Our target is the toxin component of a toxin-antitoxin system from Actinomycetes.

Here is its sequence: MRIYRSAFKHGVAEANIETAVASSHRRFRIGEDPVRWLYLGSDTAGRFLEIITIMGDDGGETVIHAMKARKQYLDPTSARRRKRK

And here is the starting antibody Fv, numbered sequentially along each chain: VH: DVQLQESGPSLVKPSQTLSLTCSVTGDSRTSRSWSWIRKFPGNRLEYMGYVFSNFYAIYNPSLKSRISITRDTSKNQYYLDLNSVTTEDTATYYCANSNLRYWGQGTLVTVSA VL: DIVLTQSPATLSVTPGNSVSLSCRASQSVPKAVHWYQQKSHESPRLLIKAKNKPLSGIPSRFSGSGSGTDFTLSINSVETEDFGMYFCQQNIFPPYTFGGGTKLEIK

Computed backbone of the complex, before any changes:
């Protein structure tokens, strides 16, 4: 799995990206053209990371984004309230 | 086909929160991600961000801390809130699906005293 | 941020002639750009995705090409319905960005 330089802009090291991808129980298809996956997994220190990949035409998967997961994604139902009607 | 329609105020005063609603009708079952885009005077387009389902959002860093995109899980509606607006936020606002294939008609929002 | 620079800003053409619209990225974009058309008083319309993949129903006179940092939208035998704004867009590296647009107008 390749990692673009942009994936490091939030200070998550390569080994932690690889560990979090490997530890993810599932991935979410969050976009298309290209196909885009979201992984929510733990790093080597047990911190929860959000990682985004894109699929190449050759079927290769490349990491483009990695950061410490925001707390709202640790309990998705508690963070998603409608603010107005 | 899928249809999107923006609704909300056309005039907002500086320092207030701009709040818009996107209503989705038609074959909306295929889309799980929804975007907001704006076009400034002078034809410059800016991708503001999107929400996936009801739990994950990505925002343009230029708008961070001012922007929130949320979805009502009981309705086919999703929302844009932009805090602390200035006259530079005057633009036509569009909602769209994640791959920008379906767009709303756009709504002009003017920010002025 | 990836800056997309479109040129020319305005392109005047007589219907029946062919044109090419340029989009240059400040960095290489491995999956290429997408192209949108926006006519007066309408919303943007996706024409070409991933450089050279037209959406269903897009006339065959529209085609896309390029690689790396340089991308082109070609319109063979421009028709009167083609006049309007054209935008390129990249969605690989956040923040996603649009080009400044090219206005295609009747000569």

Every structure and effect I describe comes from a computer prediction of the interface, with nothing measured.

We begin with heavy Phe52Asn, Phe55Ser, Tyr56Pro and Tyr59Phe, which together are expected to hurt. The original rings at heavy 52, 55 and 56 cover a largely hydrophobic patch that includes target Phe28, Ile30, Leu38 and Tyr73. The variant cannot be placed reliably, so lost packing is only a plausible explanation. The starting design remains the current lead.

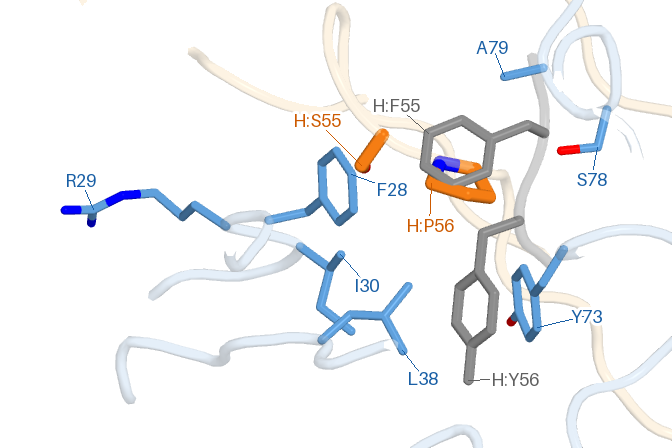
Heavy Tyr56Pro and Phe55Ser near target Phe28, Leu38 and Tyr73, with old side chains gray, new ones orange and target residues blue. Dashes in these pictures mark polar contacts in a single prediction; the text follows the consensus of the predictions, so the two can differ.

Round two combines heavy Tyr56Phe with light Ile92Leu, Phe93Pro and Pro94Asn, and is expected to make little difference. Without its hydroxyl, heavy 56 loses a hydrogen bond to target Glu50, but the ring now reaches target Phe28 and Ile30. Light 93 lets go of target Tyr4, while light Leu92 adds a backbone hydrogen bond to target Arg36. Gains and losses may cancel.

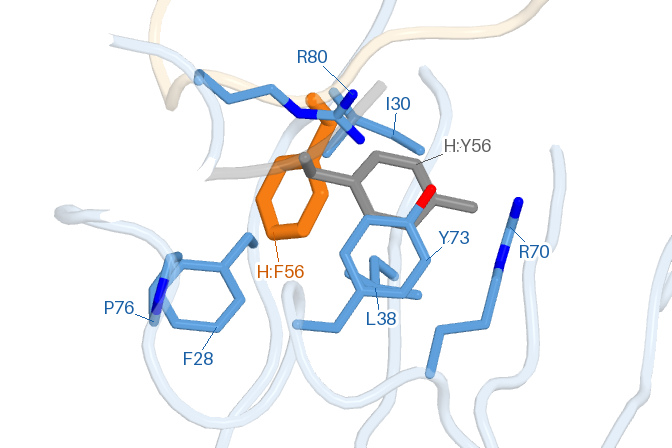
Heavy Tyr56Phe among target Phe28, Ile30, Leu38 and Tyr73.

Next, light Asn91Val with Ile92Leu is expected to hurt. Valine has no side-chain amide, so the hydrogen bond from light 91 to the backbone of target Asp33 disappears. The antibody shifts, and light His34 loses that aspartate too. New contacts with target Arg36 and Arg82 apparently fail to compensate.

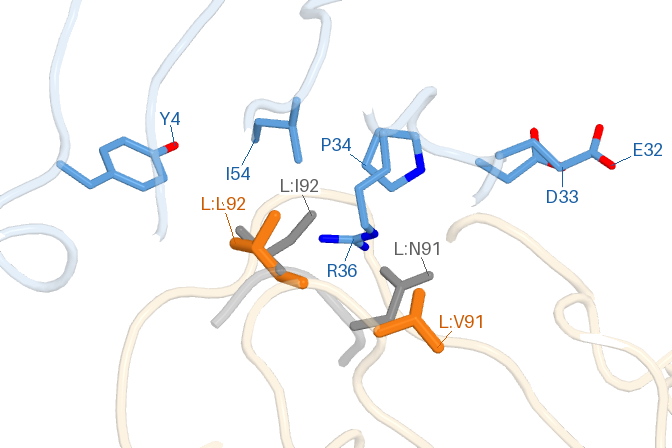
Light Ile92Leu and Asn91Val beside target Asp33, Pro34, Arg36 and Ile54.

Round four brings heavy Asn54Ser, Tyr56Phe and Asn99Ser, and the expected effect is neutral. Both asparagines only graze the target. Heavy Phe56 again gives up target Glu50 but stays against target Leu38, Ile52 and Tyr73, which suggests that the ring matters more than the hydroxyl.

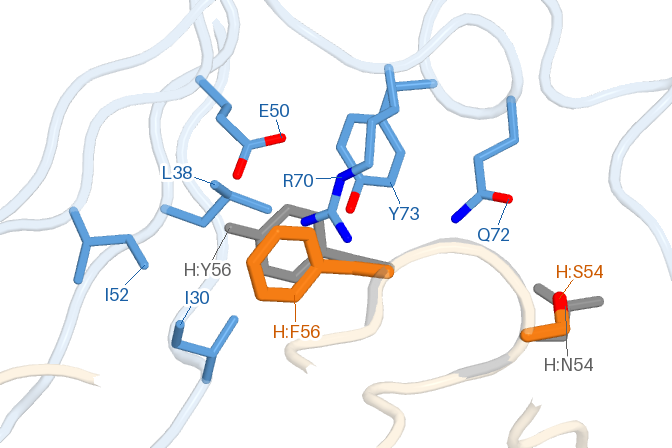
Heavy Tyr56Phe and Asn54Ser with target Leu38, Glu50, Ile52 and Tyr73.

Now take light Asn91Val with Phe93Gly. This pair is expected to hurt badly. It removes the amide that holds target Asp33 and the ring that rests on target Tyr4, and glycine may also loosen the loop. With no trustworthy model of the complex, that remains an inference.

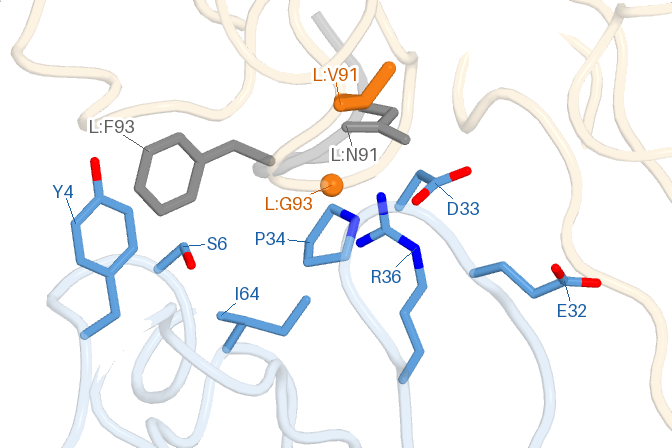
Light Asn91Val and Phe93Gly near target Tyr4, Asp33 and Arg36.

In round six, heavy Val51Asp joins light Lys31Phe, Lys49Glu and Phe93Trp, a set expected to hurt severely. In the current lead, light Lys31 and Lys49 form salt bridges with target Asp57 and Asp33 respectively. The new arrangement is uncertain, but a glutamate facing target Asp33 could turn attraction into repulsion.

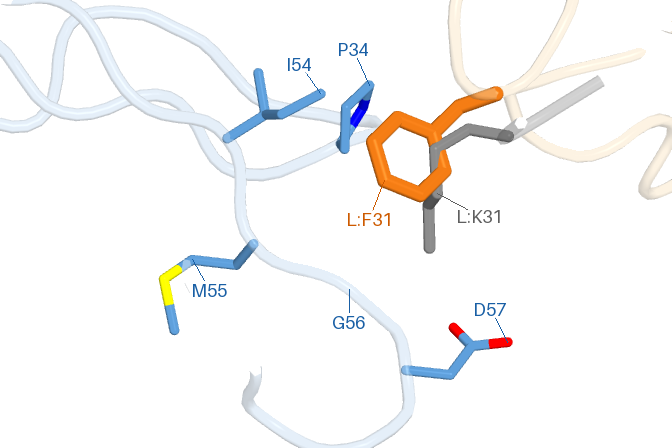
Light Lys31Phe beside target Pro34, Ile54 and Asp57.

What about heavy Ser33Ile with light Lys31Ala? They are expected neither to help nor to hurt. Heavy 33 loses its hydrogen bond to the backbone of target Ile30, and light 31 loses its salt bridge to target Asp57. The antibody resettles, with heavy Asn99 bonding to the backbone of target Glu32 and heavy Phe52 reaching target Arg29, so the lost contacts look replaceable.

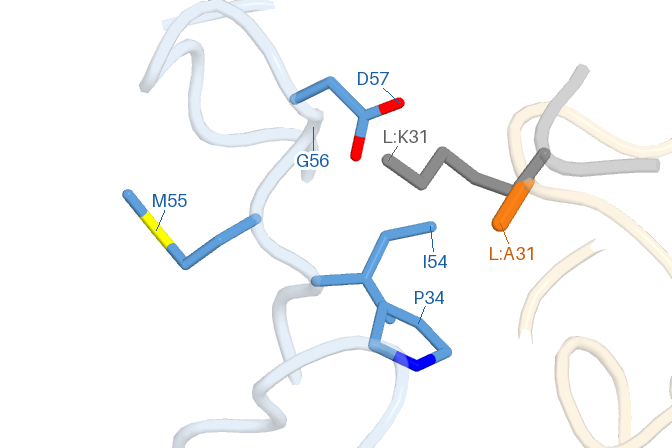
Light Lys31Ala with target Pro34, Ile54 and Asp57.

Round eight, with heavy Tyr50Lys and Ile58Val plus light Tyr96Phe, is expected to hurt a great deal. The original residues merely brush target Ile30, Ile52 and Arg36, and the variant has no dependable placement, so contacts do not explain this. One possibility is that a positive charge fits poorly beside target Ile30.

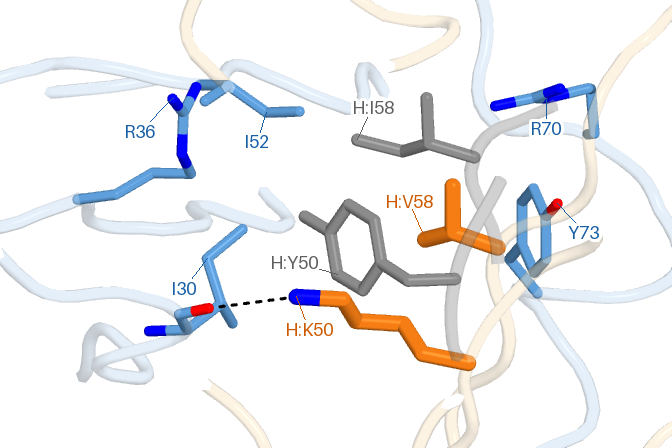
Heavy Ile58Val and Tyr50Lys near target Ile30, Arg36 and Ile52.

Round nine pairs heavy Ala57Val with Ile58Met, and this is expected to help. Both positions start out at the fringe of contact. As the antibody shifts, the backbone of heavy Val57 hydrogen-bonds to target Arg70 and Tyr73, and the longer, flexible heavy Met58 lies against target His65. Heavy Ser98 also bonds to target Glu32. Valine may favor a suitably extended backbone, though we cannot separate the two mutations. Both carry forward in the current lead.

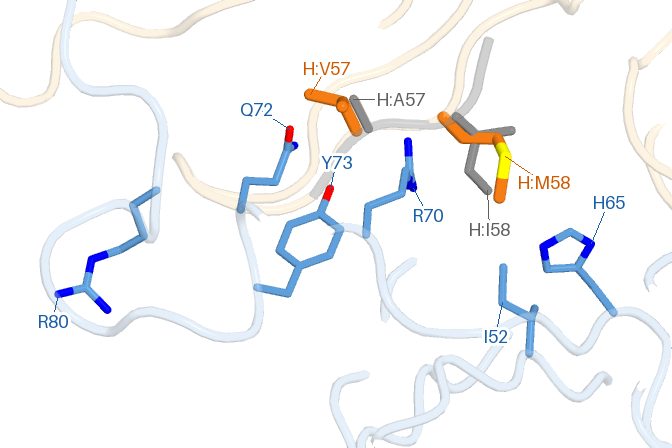
Heavy Ala57Val and Ile58Met beside target His65, Arg70 and Tyr73.

On that background, heavy Tyr56Phe with light Asn91Val is expected to hurt. The ring still packs, but hydrogen bonds to target Glu50 and Asp33 go, as do others to target Glu32 and Lys9. Because heavy Phe56 appears in earlier neutral rounds, suspicion falls on light Val91.

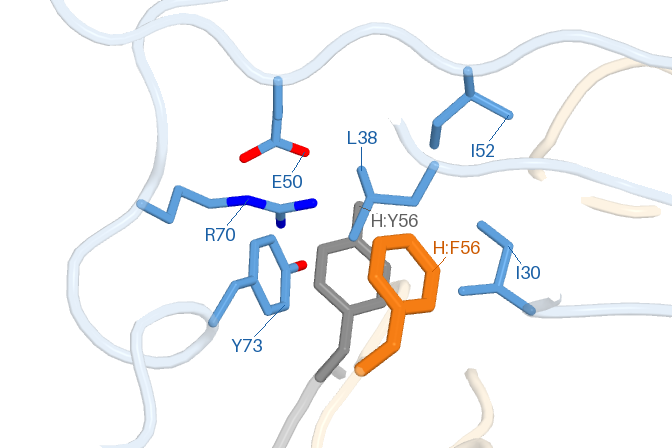
Heavy Tyr56Phe among target Ile30, Leu38, Glu50 and Tyr73.

Round eleven introduces heavy Tyr56Ile and Val57Gln with light Phe93His, and we expect it to hurt sharply. In the current lead, these heavy positions hold target Leu38, Glu50, Arg70 and Tyr73, while light Phe93 covers target Tyr4, Ser6 and Ile64. No clear arrangement emerges, but isoleucine may be a poor substitute for a broad, flat ring.

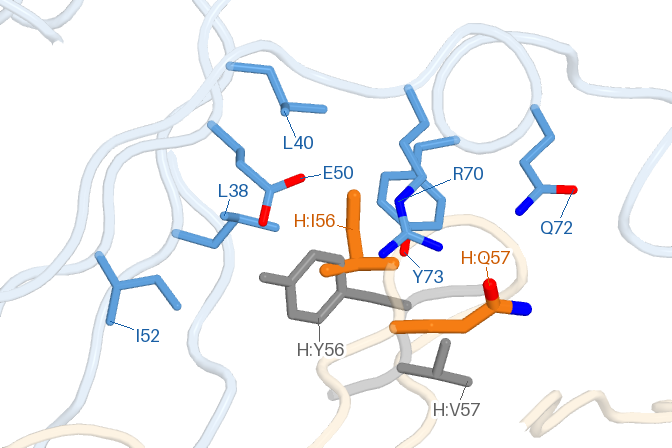
Heavy Tyr56Ile and Val57Gln near target Leu38, Glu50, Arg70 and Tyr73.

Then come heavy Asn54Ser and Tyr56Phe with light Asn91Val, a combination expected to hurt. Heavy 54 stays peripheral, the antibody moves, and the hydrogen bonds to target Glu50, Asp33 and Lys9 vanish again. Every variant carrying light Val91 has fallen behind, which points toward a role for the asparagine's amide without isolating it.

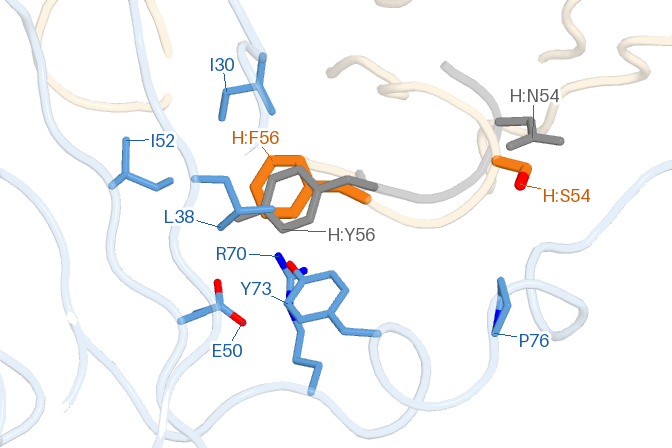
Heavy Tyr56Phe and Asn54Ser with target Leu38, Glu50, Tyr73 and Pro76.

For round thirteen, light Pro30Glu and Pro94Thr, no real change is expected. Light 30 trades packing against target Tyr4 for a hydrogen bond to it. Light 94 loses its backbone bond to target Lys9, while in the shifted complex light Ile92 gains one to target Arg36. It looks like an even exchange, and the current lead stands.

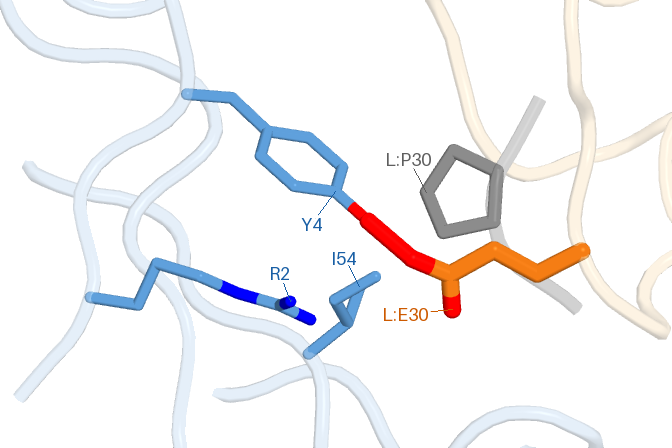
Light Pro30Glu beside target Arg2, Tyr4 and Ile54.

Heavy Val57Leu and light Phe93Leu make up round fourteen, which is expected to hurt. Heavy Leu57 keeps the backbone bond to target Arg70 but drops the one to target Tyr73. Light Leu93 still meets target Ser6 and Ile64 but misses target Tyr4. Both sites remain hydrophobic, so shape may be the issue.

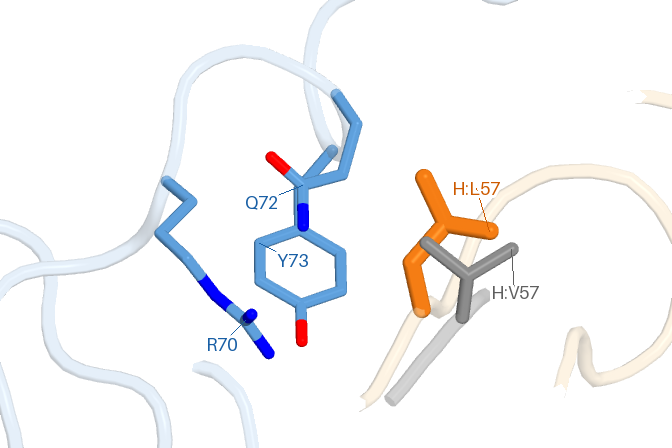
Heavy Val57Leu with target Arg70, Gln72 and Tyr73.

In round fifteen, heavy Tyr50Arg and Tyr56Trp accompany light Ile92Pro, and together they are expected to hurt greatly. The new contacts cannot be read with confidence. Tryptophan may crowd the site at target Leu38, Glu50 and Tyr73, and proline may distort the loop resting on target Pro34 and Ile54. Notice also another positive charge at heavy 50.

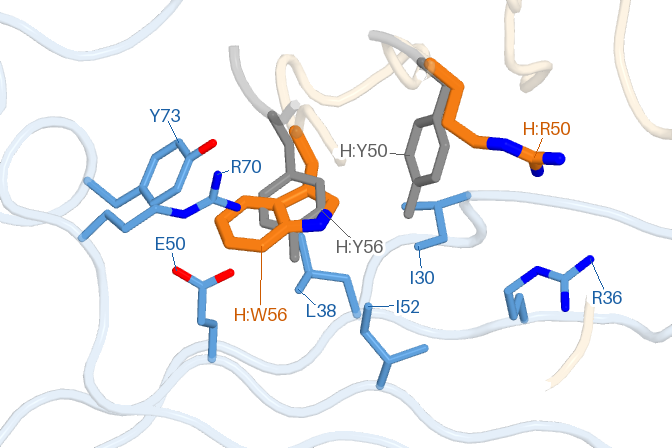
Heavy Tyr56Trp and Tyr50Arg, laid onto the earlier design's pose, near target Ile30, Arg36, Glu50 and Tyr73.

Round sixteen combines heavy Phe55Trp with light Ala32Phe, Pro94Thr and Tyr96Asp, and is expected to help. Where heavy Phe55 rests only on target Phe28, the larger indole also reaches target Leu38, Leu40, Tyr73 and Arg81. Light 32, previously out of contact, now covers target Pro34 and Ile54. Light Thr94 keeps the backbone bond to target Lys9, while light 96 loses its bond to target Arg36. Broader hydrophobic coverage plausibly outweighs that loss, and all four mutations enter the current lead.

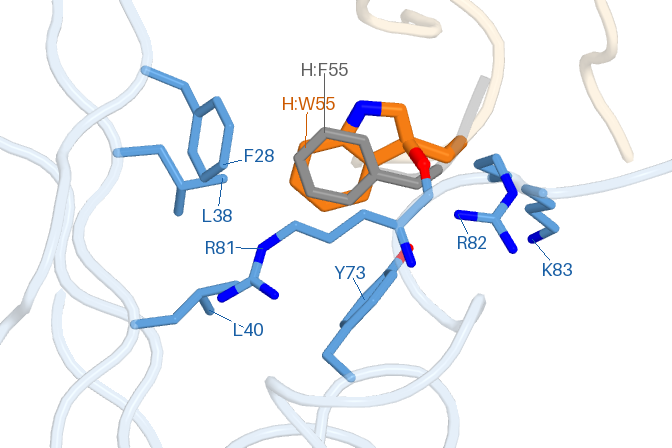
Heavy Phe55Trp among target Phe28, Leu38, Leu40, Tyr73 and Arg81.

Round seventeen adds heavy Arg29Asp and Asn54Ser with light Lys31Thr. These are expected to help, and they carry forward. The contacts do not tell us why: heavy 29 has no stable contact before or after, heavy 54 withdraws from the edge of target Arg81 and Arg82, and light 31 gives up its salt bridge to target Asp57. Less positive charge might suit the target's basic tail, but that is conjecture.

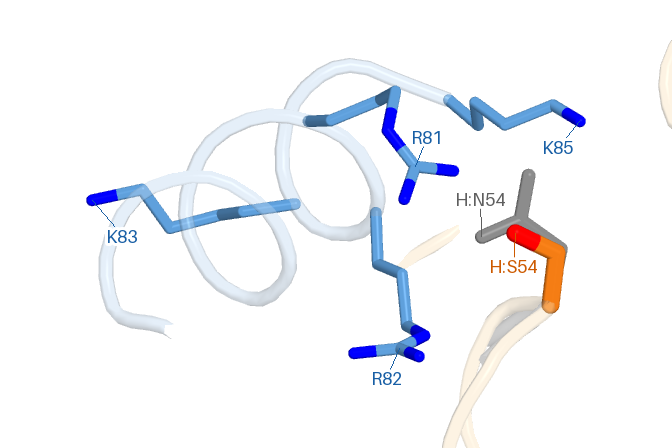
Heavy Asn54Ser with target Arg81, Arg82, Lys83 and Lys85.

That gives us the best design of the series: VH: DVQLQESGPSLVKPSQTLSLTCSVTGDSDTSRSWSWIRKFPGNRLEYMGYVFSSWYVMYNPSLKSRISITRDTSKNQYYLDLNSVTTEDTATYYCANSNLRYWGQGTLVTVSA VL: DIVLTQSPATLSVTPGNSVSLSCRASQSVPTFVHWYQQKSHESPRLLIKAKNKPLSGIPSRFSGSGSGTDFTLSINSVETEDFGMYFCQQNIFTPDTFGGGTKLEIK

It carries heavy Arg29Asp, Asn54Ser, Phe55Trp, Ala57Val and Ile58Met, and light Lys31Thr, Ala32Phe, Pro94Thr and Tyr96Asp. Relative to the start, these are together expected to help greatly, and the interface is predicted with confidence.

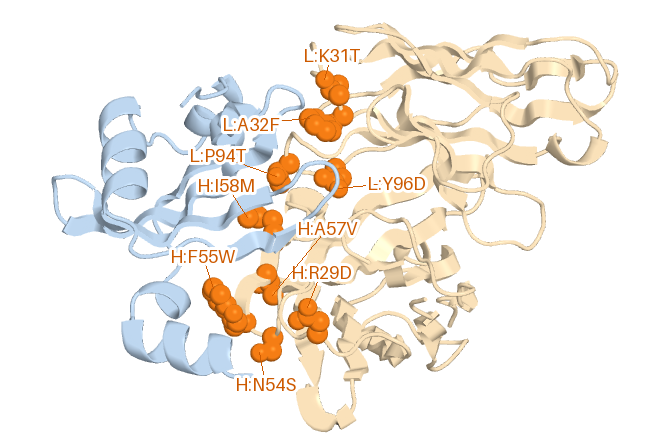
The whole final complex, with the target pale blue, the binder pale orange and side chains that differ from the start as orange spheres.

So what does this target want? On the heavy chain, the predictions favor aromatic cover for target Phe28, Ile30, Leu38, Leu40 and Tyr73, supplied by heavy Tyr50, Phe52, Trp55 and Tyr56, with phenylalanine apparently tolerated at 56. Next door, they favor heavy Val57, its backbone bonded to target Arg70 and Tyr73, together with heavy Met58 against target His65.

On the light chain, they favor hydrophobic Phe32 and Ile92 over target Pro34 and Ile54, with light Phe93 beside target Tyr4. Target Asp33 appears to want polar partners: light Lys49 for its charge and light Asn91 for its backbone. The salt bridge from light 31 seems dispensable.

The predictions lean against stripping the rings from heavy 52, 55 and 56, a positive charge at heavy 50, longer side chains at heavy 57, an acid at light 49 and valine at light 91. Each of those warnings is an inference from mutations made in combination.